User: What surface of the DUF3806 domain-containing protein does this antibody Fv cover?

Target: MNIKETIDFCISSAIKLGREVYNENLDFSDESIQTVKEILDGYHERYLHPENDNGLIKNRVNTYAHVFGIYVGEVLIRKSGGSYAWKDTEYGIVLAKDEKNIINPVGKASKQIVNGVEGGDDIKSFFDVATAIIRGEFLS

Starting design: VH: QVQLVQSGAEVKKPGASVKVSCKASGYTFTSFFIHWVRQAPGQGLEWMGRISPKDGDTKYAPRLQDRVTMTRDTSTSTVYMELSSLRSEDTAVYYCARANELSLGYWGQGTTVTVSS VL: DVVMTQSPLSLPVTLGQPASISCKSSQSFPEEVGISGINWFQQRPGQSPRRLIYEVDVRDSGVPDRFSGSGSGTDFTLKISRVEAEDVGVYYCMQSWFSPYTFGQGTRLEIK

Computed backbone of the complex, before any changes:
Amino acid sequence: MNIKETIDFCISSAIKLGREVYNENLDFSDESIQTVKEILDGYHERYLHPENDNGLIKNRVNTYAHVFGIYVGEVLIRKSGGSYAWKDTEYGIVLAKDEKNIINPVGKASKQIVNGVEGGDDIKSFFDVATAIIRGEFLS
Amino acid sequence: QVQLVQSGAEVKKPGASVKVSCKASGYTFTSFFIHWVRQAPGQGLEWMGRISPKDGDTKYAPRLQDRVTMTRDTSTSTVYMELSSLRSEDTAVYYCARANELSLGYWGQGTTVTVSS
Amino acid sequence: DVVMTQSPLSLPVTLGQPASISCKSSQSFPEEVGISGINWFQQRPGQSPRRLIYEVDVRDSGVPDRFSGSGSGTDFTLKISRVEAEDVGVYYCMQSWFSPYTFGQGTRLEIK
């Protein structure tokens, strides 16, 4: 499956799970990122307690990290006005403006599922910082 | 313990309507969708649709959408499925089932609806 | 509608022997990048369906480990490693990714 097909399936999966499992509308708004944070927080609990879901999350971290990480990345790319694009690298699918300006929402989602939010591994905080980077708010 | 308890058997004439109830217990009623699935005698399973108990949002199988209505009453933790303009082909066991993931993890005992003249 | 085609439709099996049920879909389900929504149910005589497997290969709580699921793309399989008398019934696959949800025709498992 090529990168475009992968991205499309992950976004469709995120929206489907949001609506059909969590009764939430993932509508590409900034507010929907809080919903994603809450979903990933729940996945961390299931990661720590695999007996409660017969290992679904623990055995499929990469799948769910791609699903929700790529959704978050799509919200970010829409905010970038075309300056960032999806890029497939040896280290995974990322958003890139150029070689030095890379945003990795899949990696962040994976860290939140595995490590939880202790130590600031929160997808919402990541999104806020990434948004500021995209808007140039960290440059003076 | 999750339980879905359905209303009793119904005998109806063609052209009538039937309303089957599904009372949920053992979990937070508003957190999970309720689906309806039917099974004609000696036949397989047919998905009819689902309802969100939280906000009442519904999605129906296209084949049935003109005749099926699903509602809920959060004060009694109960979902209802109403099928109108009944035909002999609507004779079936009707099941409610609770969503769990993208799946149907818990099933009611079934309600037999017989449509005969 | 996505068509789920089961084979065989009738499956006589000797006690203690393995059994295998195929489910083929008219649409592809790429598990590696999304959620497949492939499920297996058992319906014992006179009973409601019982979920055995969801998400292709995740066994539901209380389901014996002799049941397993596998597959990808359009081809999915339910296996019973050693059939027991209590396994008599009809087995259905179901897809819950596309609307409407659709079931296979069912496979009747019988002890010969």
């Amino acid at each position: 499956m090529n990168i475009k097909e992968t991205i499309d399936f992950c976004i469709s999966s995120a929206i489907k799970l949001g609506r059909e499992v969590y009764n939430e509308n993932l509508d590409f708004s900034d507010e929907s990122i809080q919903t994603v944070k809450e979903i990933l927080d729940g996945y961390h609990e299931r990661y720590l307690h695999p007996e409660n879901d017969n290992g679904l999350i623990k055995n499929r971290v990469n799948t769910y990290a791609h699903v929700f990480g790529i959704y978050v990345g799509e919200v970010l790319i829409r905010k970038s006005g075309g300056s960032y694009a999806w890029k497939d690298t040896e280290y995974g699918i990322v958003l890139a403006k150029d070689e030095k300006n890379i945003i990795n929402p899949v990696g962040k989602a994976s860290k939140q599922i595995v490590n939880g939010v202790e130590g600031g591994d929160d997808i919402k905080s990541f999104f806020d910082v990434a948004t500021a980077i995209i808007r140039g708010e960290f440059l003076s | 313990q999750v339980q879905l308890v359905q209303s009793g058997a119904e005998v109806k004439k063609p052209g009538a309507s039937v309303k089957v109830s599904c009372k949920a217990s053992g979990y937070t009623f508003t957190s999970f969708f309720i689906h309806w699935v039917r099974q004609a005698p000696g036949q397989g399973l047919e998905w009819m649709g689902r309802i969100s108990p939280k906000d009442g949002d519904t999605k129906y199988a296209p084949r049935l959408q003109d005749r099926v209505t699903m509602t809920r009453d959060t004060s009694t933790s109960t979902v209802y499925m109403e099928l109108s303009s009944l035909r002999s082909e609507d004779t079936a066991v009707y099941y409610c089932a609770r969503a769990n993931e993208l799946s149907l993890g818990y099933w009611g005992q079934g309600t037999t609806v017989t449509v005969s003249s | 509608d996505v068509v789920m085609t089961q084979s065989p439709l009738s499956l006589p099996v000797t006690l203690g022997q393995p059994a295998s049920i195929s489910c083929k879909s008219s649409q592809s389900f790429p598990e590696e990048v999304g959620i497949s929504g492939i499920n297996w149910f058992q319906q014992r005589p006179g009973q409601s369906p019982r979920r055995l497997i969801y998400e292709v290969d995740v066994r539901d709580s209380g389901v014996p480990d002799r049941f397993s699921g596998s597959g990808s793309g359009t081809d999915f399989t339910l296996k019973i490693s050693r059939v027991e008398a209590e396994d008599v019934g009809v087995y259905y696959c179901m897809q819950s990714w596309f609307s409407p949800y659709t079931f296979g025709q069912g496979t009747r498992l019988e002890i010969k």

Advisor: It covers a mostly helical face, where hydrophobic F9, L17 and V21 lie among charged residues such as R19, E20, R46 and R60. All structures and binding outcomes here are computed predictions, not measurements. Binder residues carry H: or L: for the heavy or light chain, target residues have no prefix, and numbering is sequential along each chain.

User: Does L:D57→Y, in CDR-L2, make binding tighter or looser?

Advisor: Looser, by prediction. The aspartate forms a salt bridge with R60. Tyrosine lies against that arginine and hydrogen-bonds to it, but apparently cannot make up for the missing charge. L:E55 also loses a backbone hydrogen bond with R60. The starting design remains the running best.

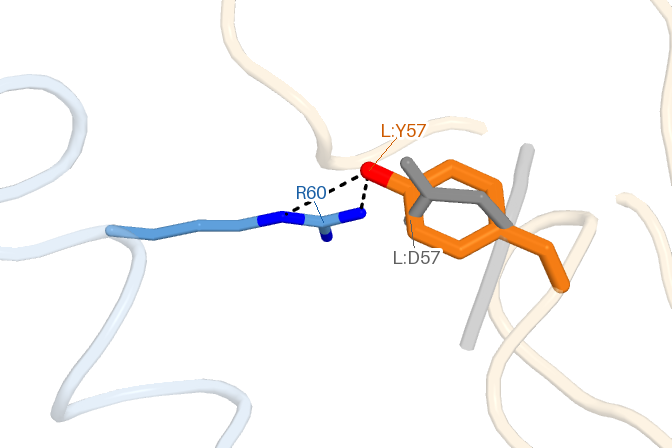
L:D57→Y beside R60, with the old side chain gray, the new one orange and target residues blue. In every panel, a dashed line is a polar contact in that particular model; the text follows the consensus of the predictions, so the two can differ.

User: Would L:I35→L, in CDR-L1, be a step backward?

Advisor: More like standing still, in predicted binding. Isoleucine rests against L17, T63 and Y64, and leucine keeps the latter two. A similar hydrophobic side chain seems to serve about as well, so isoleucine stays.

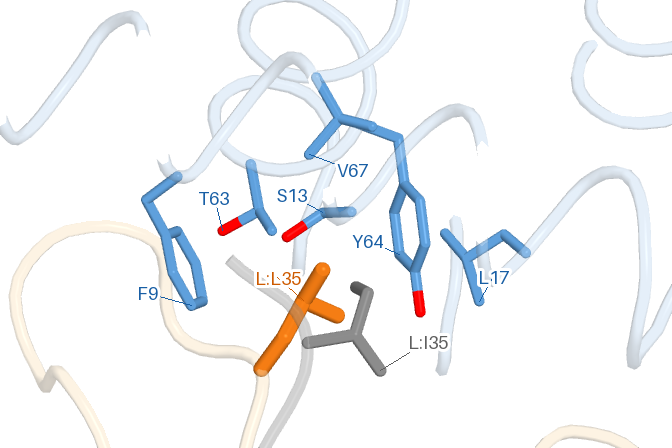
L:I35→L among F9, S13, L17, T63, Y64 and V67.

User: Say we put L:D60→R into CDR-L2. Gain, loss or no real change?

Advisor: No real change is predicted. Either residue only grazes N54, which may be why reversing the charge matters so little. The mutation is not kept.

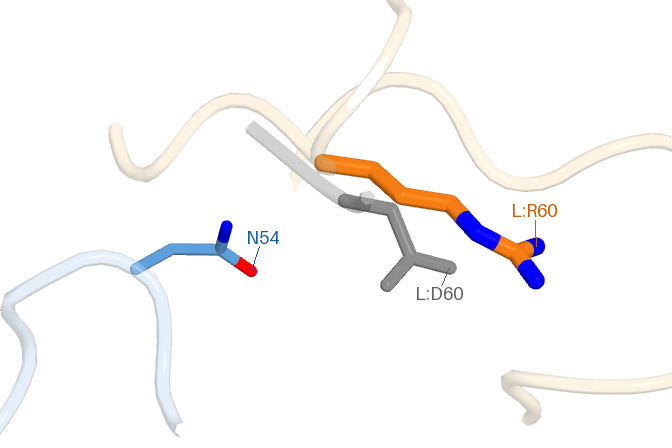
L:D60→R near N54.

User: After H:S52→T, in CDR-H2, does the binder attach better?

Advisor: No, it is expected to attach less well. Serine hydrogen-bonds to N23, while threonine hardly reaches it. The added methyl may keep the hydroxyl from lining up, and serine stays.

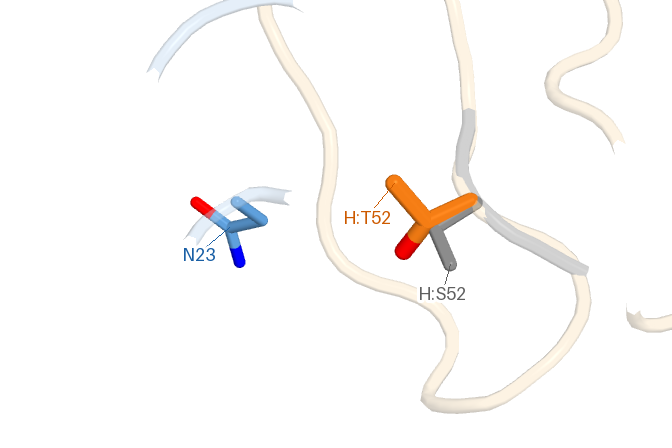
H:S52→T near N23, with the old binder overlaid on the new pose.

User: What happens with H:D55→Y in the same loop?

Advisor: Predicted binding deteriorates. A salt bridge with R19 gives way to contact with N23 and a hydrogen bond to E24, and H:D57 stops resting against R19. The charge pair seems worth more than these replacements, so aspartate is retained.

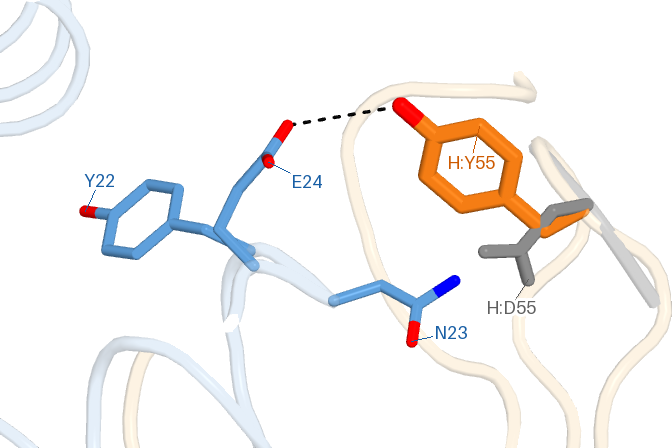
H:D55→Y with Y22, N23 and E24, the old binder overlaid on the new pose.

User: Does L:V33→Y, in CDR-L1, gain or lose affinity?

Advisor: It gains predicted affinity. Valine touches F9, whereas tyrosine settles against T6, C10 and H66. The larger ring plausibly covers helical surface that valine cannot reach. This variant becomes the running best.

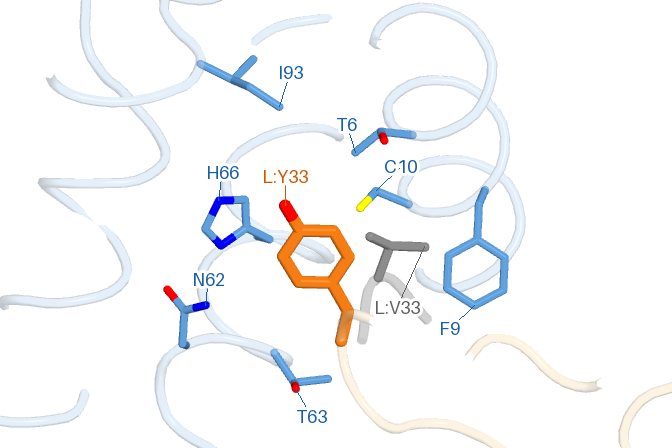
L:V33→Y among target residues including T6, F9, C10 and H66.

User: Is binding tighter or looser with L:R59→S in CDR-L2?

Advisor: It is modelled as looser. Arginine has a backbone hydrogen bond with N54, and serine has no lasting target contact. The long side chain may help hold the binder against this target loop, and it stays.

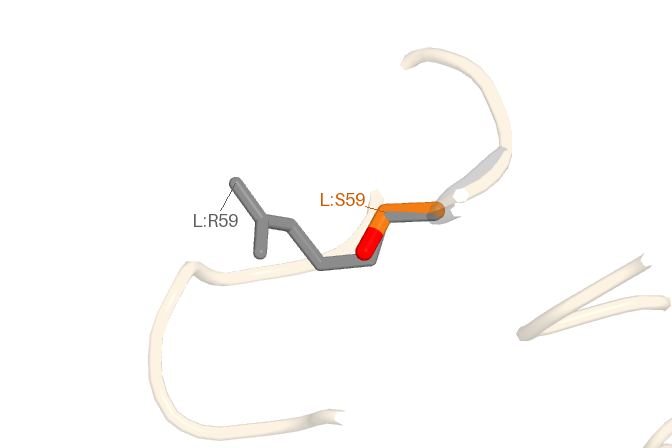
L:R59→S, with the old binder overlaid on the new pose and no target residue near enough to draw.

User: Would H:E101→D, in CDR-H3, set the binder back?

Advisor: No, computed binding holds steady. Both acids form a salt bridge with R46, suggesting that charge matters more here than length. The running best keeps glutamate.

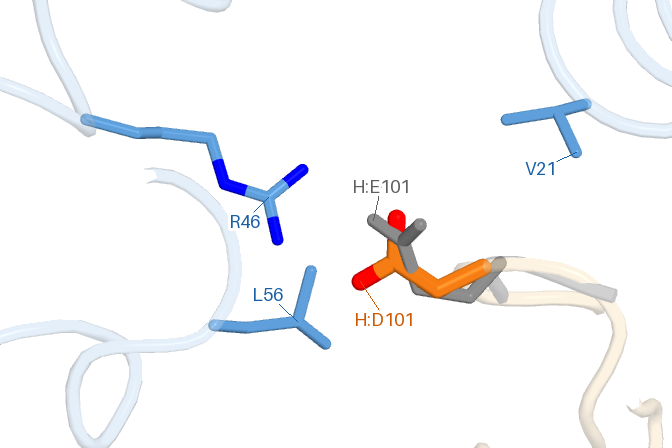
H:E101→D with V21, R46 and L56.

User: Say we introduce H:F32→Y in CDR-H1. Gain, loss or neither?

Advisor: Neither, by prediction. Neither ring contacts the target consistently. Elsewhere, contacts shift both ways: H:K59 pairs with E20 and L:I35 engages S13, while the losses include the H:D55 salt bridge with R19. Phenylalanine stays.

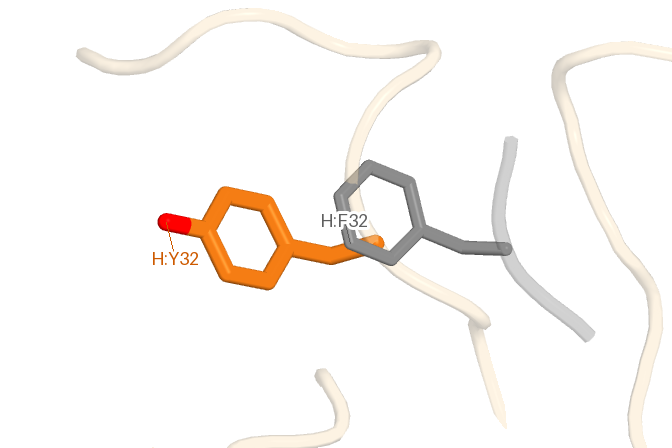
H:F32→Y, with no target residue near enough to draw.

User: Does the binder attach better after L:Y33→S in CDR-L1?

Advisor: No, it is predicted to attach less well. Serine gives up T6, C10 and H66 and merely brushes F9. Since valine also trails tyrosine, the ring's size and reach seem to matter. Tyrosine is carried forward.

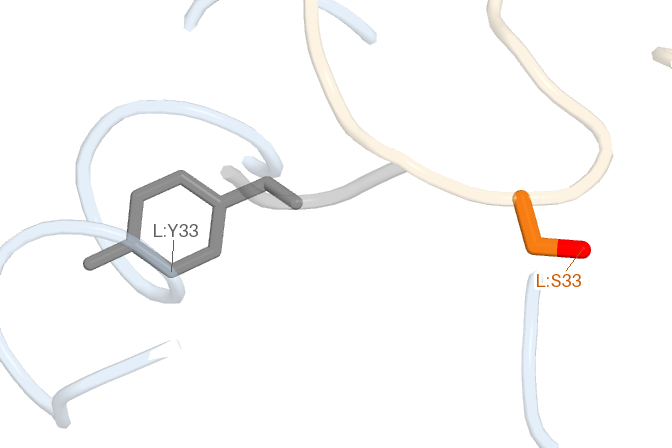
L:Y33→S, with the old binder overlaid on the new pose and no target residue within drawing range.

User: What happens when CDR-H3 carries H:N100→F?

Advisor: Predicted binding improves. Asparagine has no stable partner on the target, but phenylalanine lies against D53, plausibly extending the covered surface. Other shifts may contribute: L:Y54 gains a hydrogen bond to N54, H:K59 pairs with E20, and H:D55 trades its R19 salt bridge for a hydrogen bond to N23. The mutation joins the running best.

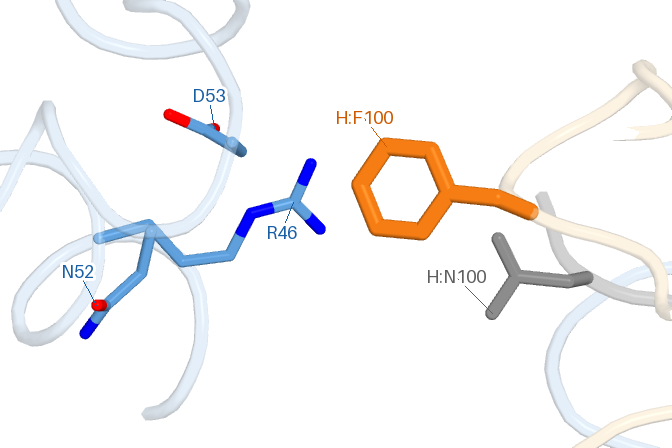
H:N100→F beside R46, N52 and D53.

User: Does H:L102→N, also in CDR-H3, gain or lose affinity?

Advisor: It loses computed affinity. Leucine nestles against K16, L17 and V21, whereas asparagine only skims these and E20. A polar amide probably suits this largely hydrophobic patch poorly. H:F100 also loses contact with D53, and leucine stays.

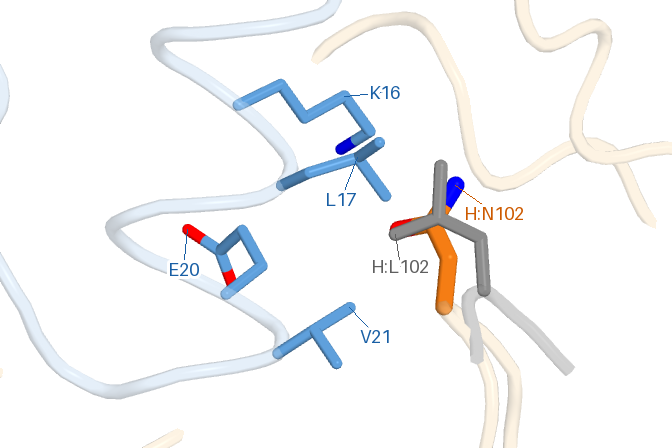
H:L102→N with K16, L17, E20 and V21.

User: Does L:P30→Q, in CDR-L1, tighten or loosen binding?

Advisor: It tightens predicted binding. Both residues lie against M1 and F9, and the only addition is renewed contact between L:Y33 and C10, so the contacts do not clearly explain the gain. Replacing proline might let the loop settle differently. This becomes the running best.

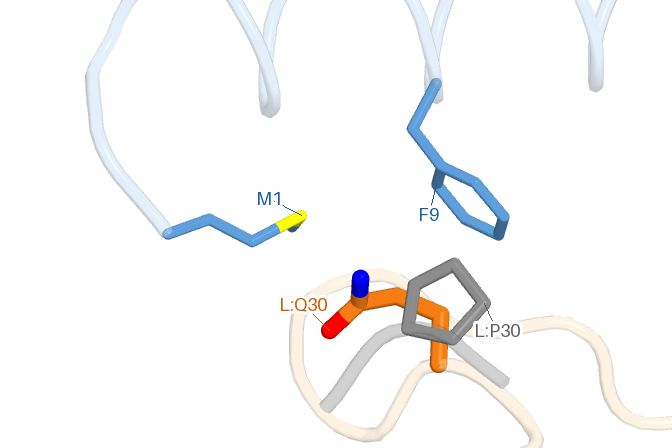
L:P30→Q beside M1 and F9.

User: Would L:W97→D, in CDR-L3, be a step backward?

Advisor: Yes, modelled binding worsens. Tryptophan covers F9, S13 and K16 and has a backbone hydrogen bond with K16. Aspartate offers only a salt bridge with K16, apparently too little to replace that broad contact. Tryptophan is kept.

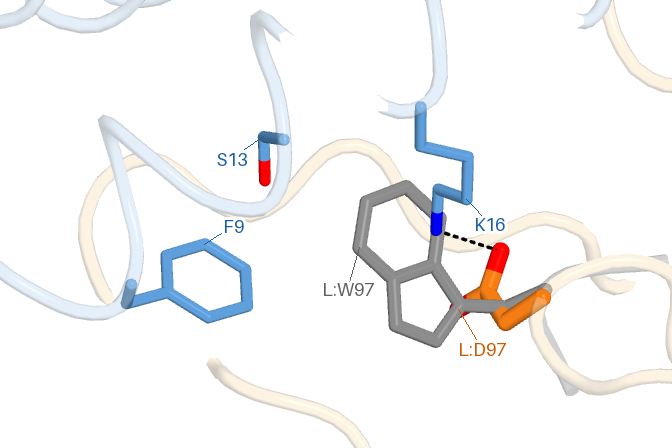
L:W97→D with F9, S13 and K16.

User: Say we make H:R50→A in CDR-H2. Gain, loss or no real change?

Advisor: A predicted loss. Arginine sits near the like-charged R19 but forms a salt bridge with E20, while alanine holds no target contact. The bridge seems to outweigh any repulsion, and new contacts from H:T30, H:F33 and H:K54 do not appear to compensate. Arginine stays.

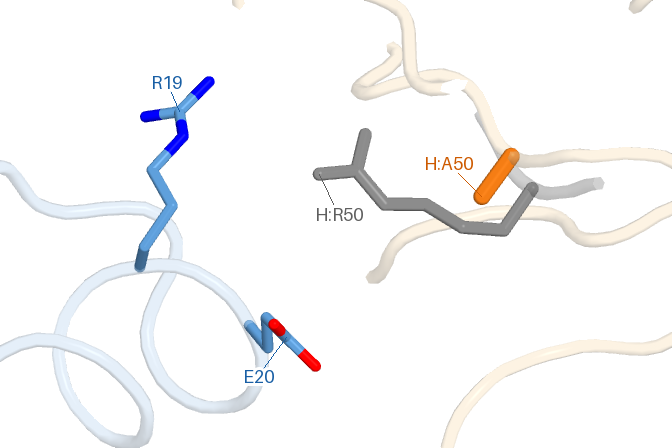
H:R50→A near R19 and E20.

User: Which design comes out best overall?

Advisor: The one combining L:V33→Y, H:N100→F and L:P30→Q. It is predicted to bind far better than the start, and its interface is modelled with confidence.

Final design: VH: QVQLVQSGAEVKKPGASVKVSCKASGYTFTSFFIHWVRQAPGQGLEWMGRISPKDGDTKYAPRLQDRVTMTRDTSTSTVYMELSSLRSEDTAVYYCARAFELSLGYWGQGTTVTVSS VL: DVVMTQSPLSLPVTLGQPASISCKSSQSFQEEYGISGINWFQQRPGQSPRRLIYEVDVRDSGVPDRFSGSGSGTDFTLKISRVEAEDVGVYYCMQSWFSPYTFGQGTRLEIK

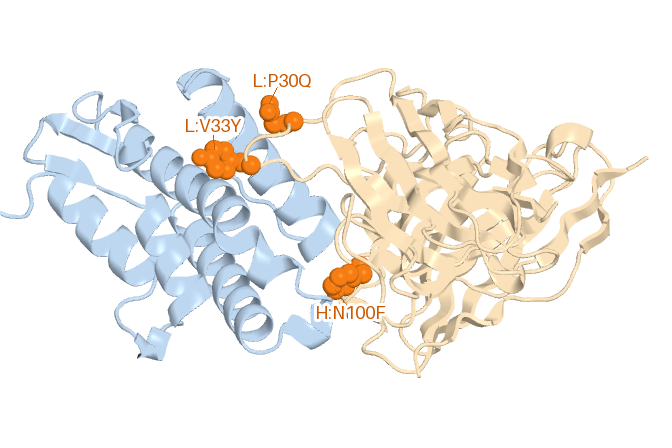
The final complex, with the target pale blue, the binder pale orange and side chains that differ from the start as orange spheres.

User: What does this target want from a binder?

Advisor: The predictions favor large rings and hydrophobic side chains across the helices: tyrosine at L:33 against T6, C10 and H66, tryptophan at L:97 over F9, S13 and K16, leucine at H:102 on L17 and V21, and isoleucine or leucine at L:35. They also prefer phenylalanine at H:100 beside D53 and, for less clear reasons, glutamine at L:30.

Around these, they favor complementary charges: aspartate at H:55 near R19, arginine at H:50 for E20, either acid at H:101 for R46, and aspartate at L:57 for R60. Serine at H:52 and arginine at L:59 are worth keeping near the target's loops.

They argue against trading a salt-bridging aspartate for tyrosine, replacing the large contact residues with small ones, or adding a branch at H:52. The mutations tried at H:32 and L:60, which scarcely meet the target, bring no predicted benefit.